The target is the protein N-acetyltransferase of the RimJ/RimL family from Marininema.

Target sequence: MEDQAIHQESKQQFTIRKLKPTDAAAYREIRLRSLREHPEAFASDVEDSEAYNEDLSRFADQLQERPGQFLLGAIAQDGLLKGIAGLVQYDKKKLMHKGMLWGMYVAPEIRGHGMGRRLVDSVIEEARQIANLEQIYLCVVSDNHVAKGLYERIGFTTFGREPHAMKLGGQYLDEEHMVLFL

Starting nanobody, numbered sequentially rather than by an antibody scheme: QVQLVESGGGLVQAGGSLRLSCAVSGRTYSVFGVGWFRQAPGKEREFVATINYLMDDTLYADSVKGRFTISRDTAKNMVFLQMNSLKIEDTALYYCAVATDPMYMSSRRPEKYDYWGQGTQVTVSS

The two are predicted to dock like this:
Amino acid sequence: MEDQAIHQESKQQFTIRKLKPTDAAAYREIRLRSLREHPEAFASDVEDSEAYNEDLSRFADQLQERPGQFLLGAIAQDGLLKGIAGLVQYDKKKLMHKGMLWGMYVAPEIRGHGMGRRLVDSVIEEARQIANLEQIYLCVVSDNHVAKGLYERIGFTTFGREPHAMKLGGQYLDEEHMVLFL
Amino acid sequence: QVQLVESGGGLVQAGGSLRLSCAVSGRTYSVFGVGWFRQAPGKEREFVATINYLMDDTLYADSVKGRFTISRDTAKNMVFLQMNSLKIEDTALYYCAVATDPMYMSSRRPEKYDYWGQGTQVTVSS
């Protein structure tokens, strides 16, 4: 009776919020999961990252609140972190009108419920409150048609393609560079 | 601006170990990636390893994988390169470099790095 959440299996029962240093363990876990599932989305190799990533203080530091920098998490009803998306504003004076969307990941068990859209929309909403920020950039592997389509529907447009942006397992991957004007 | 000072180089026998340090100072909140590069006499500067500051992702050149480890100490603004099982061909001047553009925080390309140290010499003898 107490374990039955009336809305737990509802596709609408997720909380999106900024992650804090106290979320470091959950962040580490989803970060490692995303690397294992999508090695093409990251420059680092899984085996190198796993040995290095035992120190939670690094993850807590990444979650420190700073002007122009945040990471949002999607928290399921069971309290587990199931998605992340982050923003960082460029710090040089001539570039502060620019930000970058980074770290986008949605766990497969919650895909198809619009969570990717909700996360990016939430990043954009938070970005509009950042002083001097006027545009958001992102990179996405060219073959990731689902993610690219999501970004296009939101209003991102491609302005470049980096050929051979990554070499993974003897294969080359190109990256699309996209921008959204706020 | 950002300043970089490498240390920890020296003479070591093949099979030995060294740890290089990169002290990062100045506008450290502008640092999104730190890379190690090396240059042997008569050769072009080549990528060794990089760590990005947003996700602590690491990347290694194939020639050093399994032997070298990049890490950082956030509190001290230090980045380290632990070099084990050193070979004669690892002899080079080693540089650390900083990327301040978050799009290039994990780049293997030296031209994407904005600030460079003066280098520390590593010499591996037989």
């Amino acid at each position: 009776m107490e374990d039955q959440a009336i809305h737990q299996e509802s596709k609408q029962q997720f909380t999106i919020r900024k992650l804090k240093p106290t979320d470091a363990a959950a962040y580490r876990e989803i970060r490692l999961r995303s690397l294992r599932e999508h090695p093409e989305a990251f420059a680092s190799d899984v085996e190198d990252s796993e040995a290095y990533n035992e120190d939670l203080s690094r993850f807590a530091d990444q979650l420190q609140e700073r002007p122009g920098q945040f990471l949002l998490g999607a928290i399921a009803q069971d309290g587990l972190l199931k998605g992340i998306a982050g923003l960082v504003q460029y710090d040089k004076k001539k570039l502060m009108h620019k930000g970058m969307l980074w770290g986008m990941y949605v766990a497969p068990e919650i895909r198809g419920h619009g969570m990717g859209r909700r996360l990016v929309d939430s990043v954009i909403e938070e970005a509009r409150q950042i002083a001097n920020l006027e545009q958001i950039y992102l990179c996405v592997v060219s073959d990731n048609h689902v993610a690219k389509g999501l970004y296009e529907r939101i209003g991102f447009t491609t302005f470049g393609r980096e050929p051979h942006a990554m070499k993974l397992g003897g294969q080359y991957l190109d990256e699309e560079h996209m921008v959204l004007f706020l | 601006q950002v300043q970089l000072v490498e240390s920890g180089g020296g003479l070591v026998q093949a099979g030995g170990s060294l740890r290089l340090s990169c002290a990062v100072s100045g506008r450290t909140y502008s640092v999104f990636g730190v890379g190690w590069f090396r240059q042997a006499p008569g050769k072009e500067r080549e990528f060794v390893a990089t760590i990005n500051y947003l996700m602590d992702d690491t990347l290694y050149a194939d020639s050093v994988k399994g032997r070298f480890t990049i890490s950082r100490d956030t509190a001290k603004n230090m980045v380290f390169l632990q070099m084990n099982s050193l070979k004669i061909e690892d002899t080079a001047l080693y540089y650390c470099a900083v990327a301040t553009d978050p799009m290039y925080m994990s780049s293997r390309r030296p031209e994407k790095y904005d600030y460079w140290g003066q280098g520390t010499q590593v010499t591996v003898s037989s």

All structures and binding outcomes here are computational estimates, and none has been measured.

## Step 1: R27G and S30Y

R27G and S30Y, both in CDR1, leave predicted binding about the same. G27 gives up the arginine's hydrogen bond to the backbone of target D91, while Y30 still rests against D91 but lacks the serine's hydrogen bond. Neither bond appears essential, and the starting design remains the parent sequence.

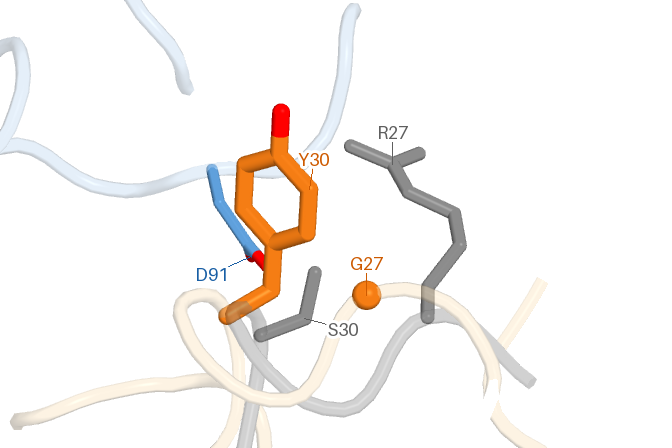
R27G and S30Y near target D91, with old side chains in gray, new ones in orange and target residues in blue. In every panel, a dashed line is a polar contact in that particular model; a bond that most other predictions lack is treated as absent in the text.

## Step 2: S30V and D56R

With S30V in CDR1 and D56R in CDR2, the nanobody is expected to be a weaker binder. In the parent sequence, S30 hydrogen-bonds to target D91, and D56 touches target Y52 and forms a salt bridge with target R58. The variant cannot be placed reliably. Repulsion between R56 and target R58 is plausible, but the two edits are not separated. Both are dropped.

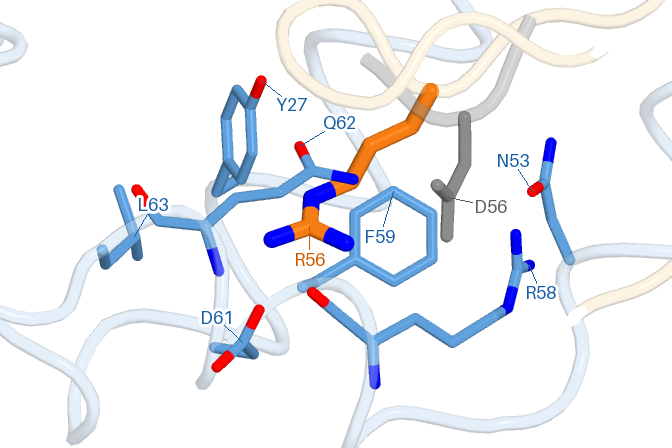
D56R overlaid on the earlier design's pose, near target residues including R58, D61 and Q62.

## Step 3: D114L

D114L, in CDR3, is predicted to diminish binding and is not kept. The aspartate forms a salt bridge with target K92, which an uncharged leucine cannot replace. That loss is a likely cause, although the variant's pose is too uncertain to show new contacts.

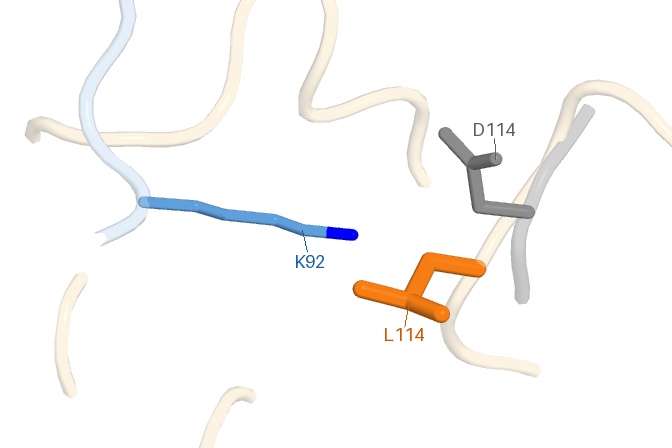
D114L beside target K92.

## Step 4: V31T

The CDR1 edit V31T is superior by the score. Valine has no consistent partner, whereas threonine, similar in size but carrying a hydroxyl, hydrogen-bonds to target Q69. This bond may outweigh the packing lost between S30 and target D91 and between F32 and target V88. V31T enters the parent sequence.

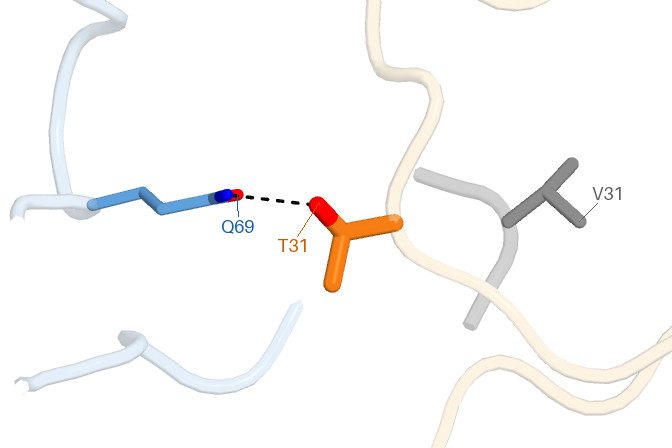
V31T and target Q69, with the old binder overlaid on the new pose.

## Step 5: Y29K

Y29K, also in CDR1, is predicted to boost binding and is carried forward. The tyrosine lies against target D91, but the lysine makes no stable contact, and M103 also loses its packing on target Y137. A positive charge near the acidic D91 could help at a distance, but the contacts themselves do not explain the gain.

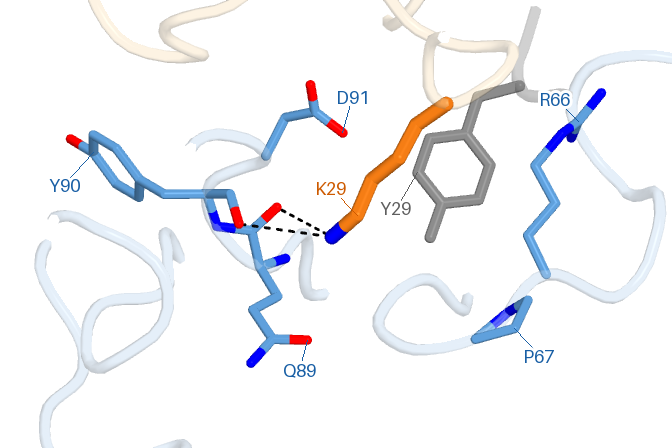
Y29K near target R66, P67, Q89, Y90 and D91.

## Step 6: M103R

M103R, in CDR3, is inferior by the score and is discarded. Methionine nestles against target M100 and C139. Arginine instead hydrogen-bonds to target Y90 and brings its charge close to target K98. Lost hydrophobic packing and repulsion between like charges probably cost more than the new bond returns, though several contacts also change elsewhere.

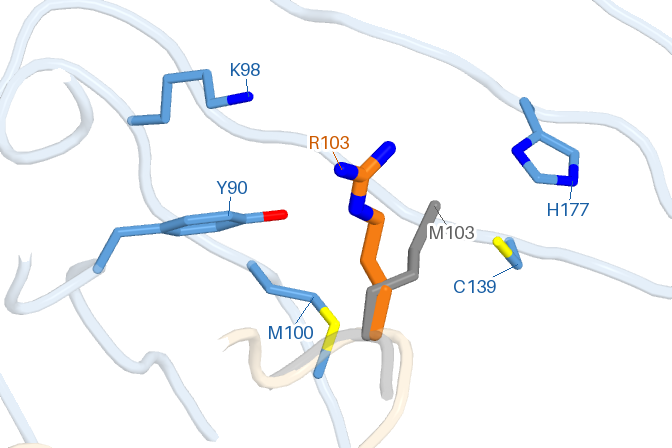
M103R among target Y90, K98, M100, C139 and H177.

## Step 7: F32Y

F32Y, in CDR1, makes no clear difference to expected binding. The tyrosine packs against target V88, which the phenylalanine does not consistently reach in this parent sequence. The pose also moves, adding some packing but breaking the hydrogen bonds from T31 to target Q69 and from T58 to the backbone of target D48. Gains and losses may cancel, and F32 stays.

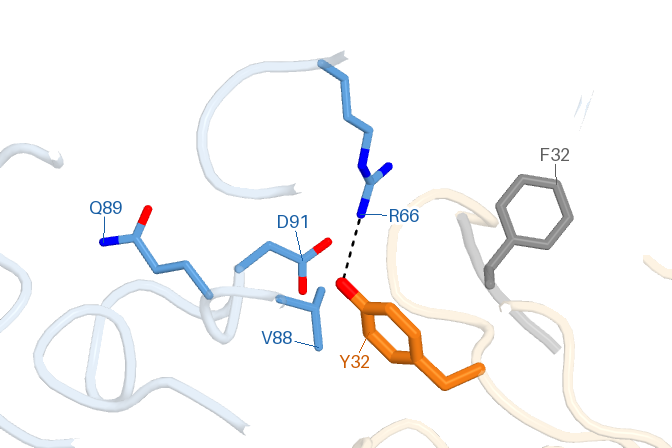
F32Y near target R66, V88, Q89 and D91.

## Step 8: D56G

The CDR2 edit D56G is about level with the parent sequence by the score. Glycine forfeits the salt bridge and packing with target R58 and only grazes target R31, Y52 and Q62. A new hydrogen bond from framework T74 to target D61 may compensate. The bridge seems dispensable in this background, but the edit is not adopted.

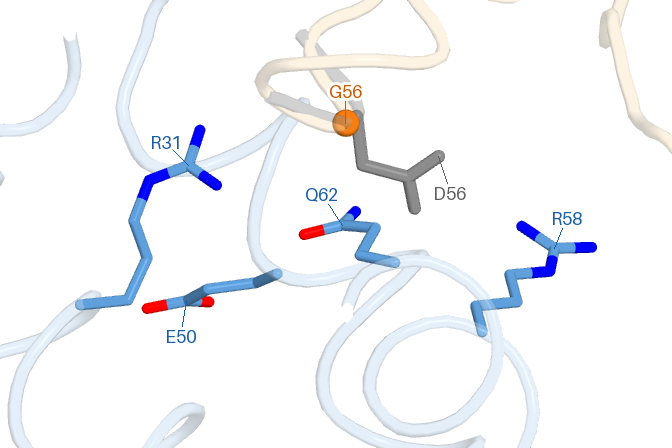
D56G with target R31, E50, R58 and Q62.

## Step 9: Y115E

Y115E, in CDR3, leaves predicted binding essentially unchanged. The tyrosine only brushes target K92, and the glutamate forms no lasting contact despite its complementary charge. Position 115 appears peripheral to the interface, and the parent sequence keeps its tyrosine.

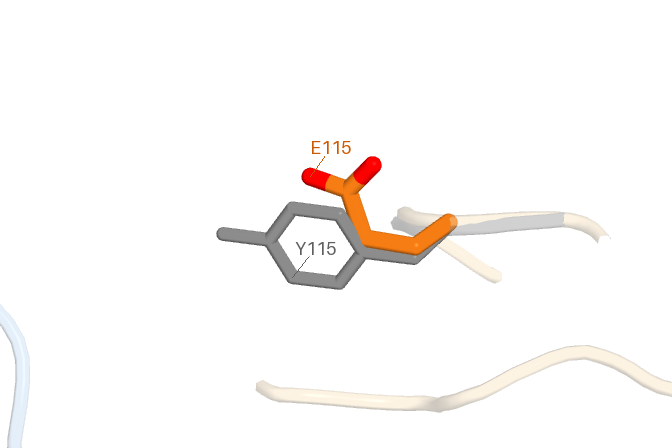
Y115E, with the old binder overlaid on the new pose and no target residue near enough to draw.

## Step 10: D114Y

The D114Y variant is expected to be a weaker binder and is set aside. Aspartate both packs against target K92 and pairs with its charge, while tyrosine hardly reaches it. Since leucine also fares worse here, the missing negative charge is the simplest explanation for both results.

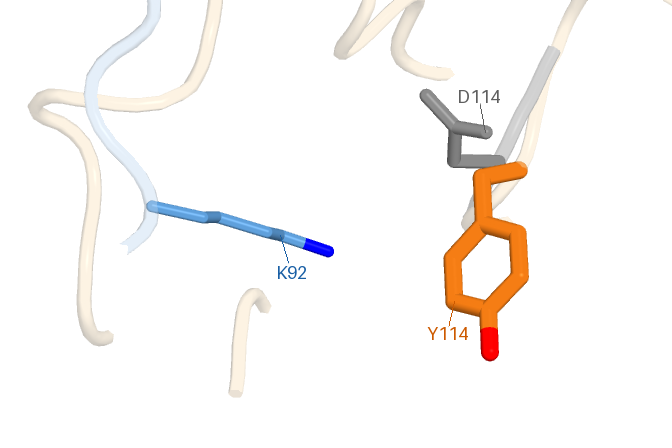
D114Y and target K92, with the old binder overlaid on the new pose.

## Step 11: D57R

D57R, in CDR2, is predicted to diminish binding sharply. The aspartate forms a salt bridge with target R31 and touches target S44. Arginine lies against target F42 and S44 with no bridge, and in the altered pose L54 loses contact with target V88. Reversing the charge beside R31 probably displaces the loop, and a new salt bridge from K29 to target D91 does not rescue the design. D57 is retained.

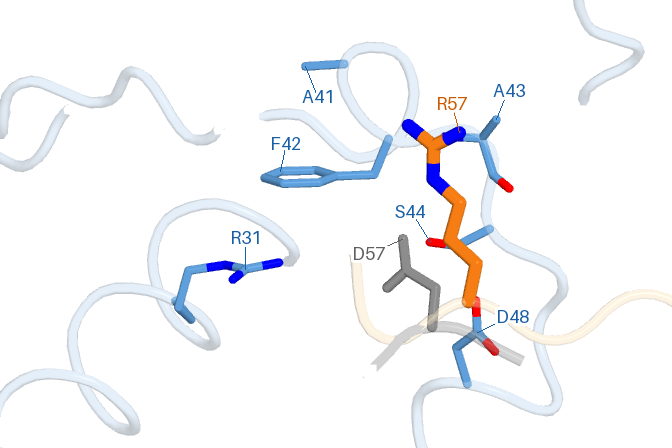
D57R near target residues including R31, F42, S44 and D48.

## Step 12: D56G and A99T

Combining D56G with the CDR3 edit A99T is inferior by the score, so neither is kept. G56 again lacks the salt bridge to target R58. Because D56G alone is neutral on this same parent sequence, the decline points to A99T or to the pairing. Neither alanine nor threonine at 99 holds a target contact, so the cause is unclear.

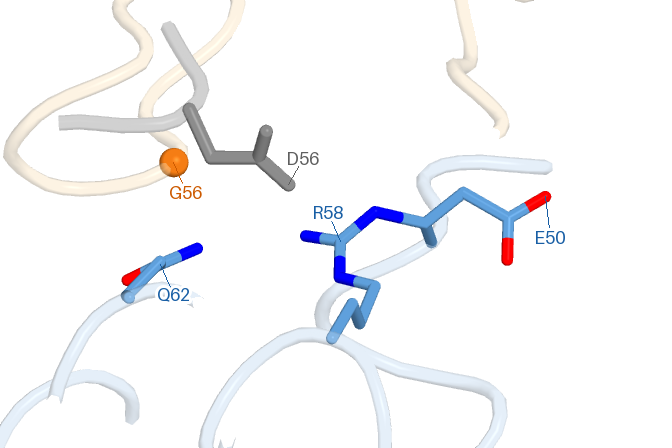
D56G with target E50, R58 and Q62.

## Step 13: Y53T

With Y53T in CDR2, the nanobody is expected to be a stronger binder. The tyrosine only skims target Q62 and the threonine has no regular partner, so the benefit is probably indirect. The binder settles into a different pose, where F32 meets target V88, M103 meets target Y137, and R27 hydrogen-bonds to the backbone of target D91. The bond from T31 to target Q69 is among the contacts lost. Y53T joins the parent sequence.

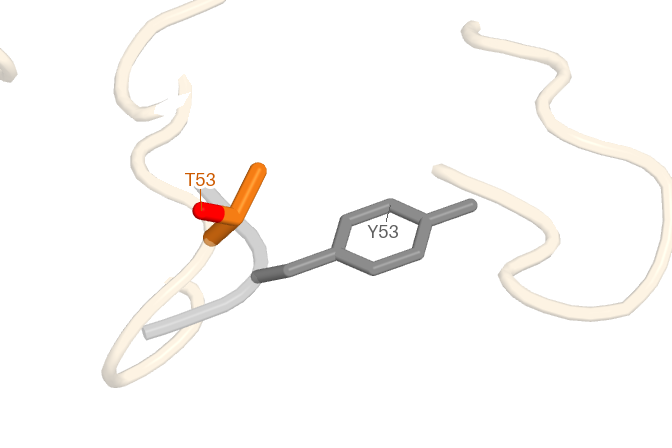
Y53T, with no target residue near enough to draw.

## Step 14: T100L and M103R

Together, the CDR3 edits T100L and M103R are predicted to diminish binding, and both are dropped. L100 touches target K92 but cannot make the threonine's hydrogen bond to it. M103 sits among target Y137, C139, F159 and H177, whereas R103, in a shifted pose, contacts target Y90 and Y137 and again approaches target K98. The result agrees with step 6, although the share due to T100L is unknown.

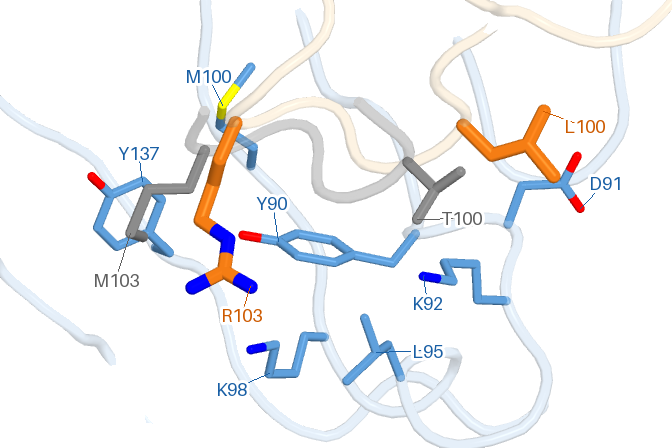
T100L and M103R near target residues including Y90, K92, K98 and Y137.

## Step 15: S30G

S30G has little effect on expected binding. Serine packs against target D91 and glycine keeps only a glancing contact, which suggests that this side chain contributes little. The parent sequence is unchanged.

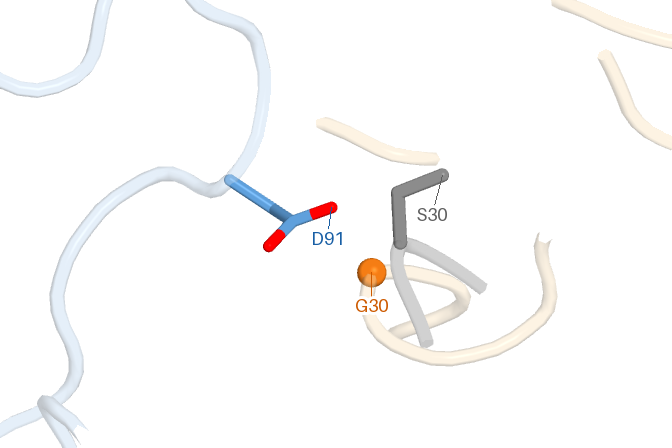
S30G beside target D91.

## Step 16: M55G and D56G

The CDR2 pair M55G and D56G is far inferior by the score and is rejected. M55 packs against target R31, W102 and G103 and makes a backbone hydrogen bond to R31, while G55 scarcely meets the target. G56 trades the salt bridge to target R58 and a hydrogen bond to target Q62 for backbone bonds to target Y52 and R58. The pose changes, and adjacent glycines may loosen the loop as well as remove its side-chain contacts.

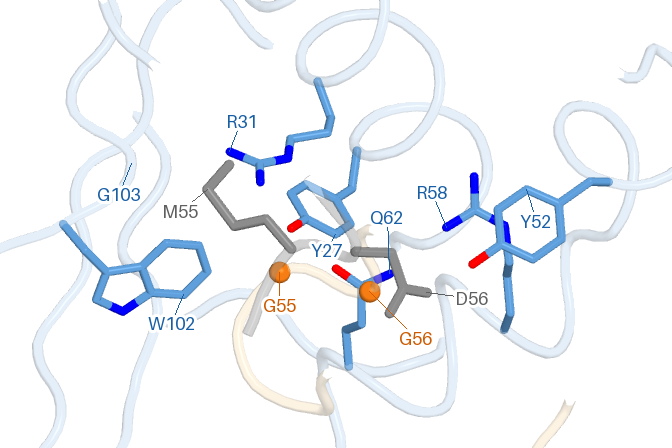
M55G and D56G among target residues including R31, Y52, R58, Q62 and W102.

## Step 17: D56G

On the current parent sequence, D56G alone is expected to give a weaker binder and is not kept. The aspartate now hydrogen-bonds to target Q62 as well as pairing with target R58, and glycine does neither. That added role may explain the difference from step 8. The decline is smaller than in step 16, which implies that removing M55 carries a further cost.

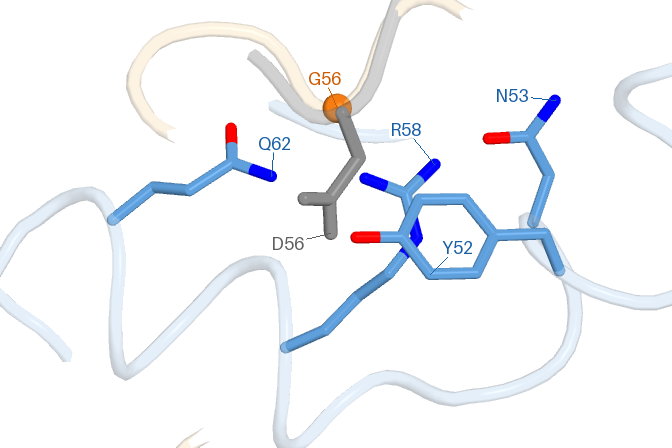
D56G with target Y52, N53, R58 and Q62.

## Step 18: S30G and L54F

S30G together with the CDR2 edit L54F is predicted to boost binding, and both are kept. G30 again only grazes target D91. Leucine at 54 contacts target V88 and W102, and phenylalanine keeps these while extending to target Q69, L71 and G86. Since S30G alone is neutral on the same parent sequence, L54F is the likely source of the gain. Its larger ring probably covers this mostly hydrophobic strand surface more fully.

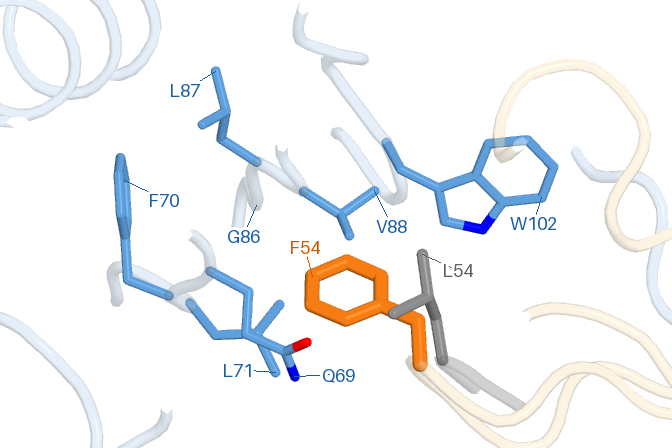
L54F against target residues including Q69, L71, G86, V88 and W102.

## The resulting design and what the predictions favor

The best design comes from step 18 and carries Y29K, S30G, V31T, Y53T and L54F. It is expected to be a far stronger binder than the starting nanobody, and its interface is modelled with confidence.

Final sequence: QVQLVESGGGLVQAGGSLRLSCAVSGRTKGTFGVGWFRQAPGKEREFVATINTFMDDTLYADSVKGRFTISRDTAKNMVFLQMNSLKIEDTALYYCAVATDPMYMSSRRPEKYDYWGQGTQVTVSS

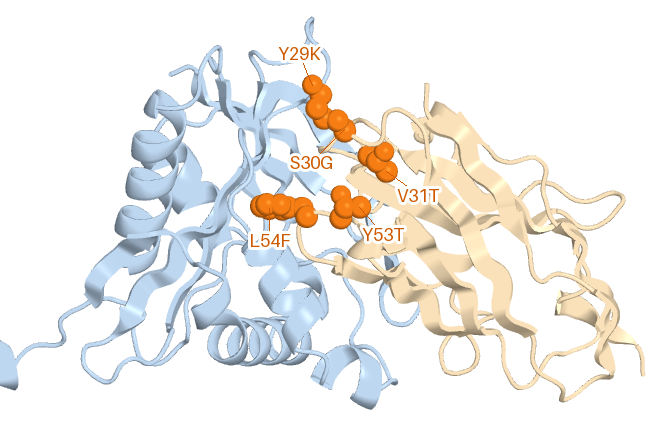
The final complex, with the target in pale blue, the binder in pale orange and the side chains that differ from the start as orange spheres.

The predictions favor an interface carried mainly by CDR2 and CDR3. In CDR2, they favor an aromatic ring at 54 and a long hydrophobic side chain at 55, packed around target L71 and W102. Acidic residues suit the next two positions, with D56 facing target R58 and D57 facing target R31. In CDR3, methionine suits position 103, against target M100, Y137, C139 and H177. Binder D101 and P102 on target Y90, and binder R109 paired with target E162, also form part of the interface but are untested by edits.

CDR1 is more tolerant. Lysine at 29 and threonine at 31 are favored there, as is the smaller threonine at 53 in CDR2, although the final contacts say little about why. Aspartate at 114 is preferred over leucine or tyrosine in earlier designs, where it pairs with target K92. Above all, the predictions argue against placing arginine at 57 or 103, near the target's own positive charges, and against stripping positions 55 and 56 to glycine.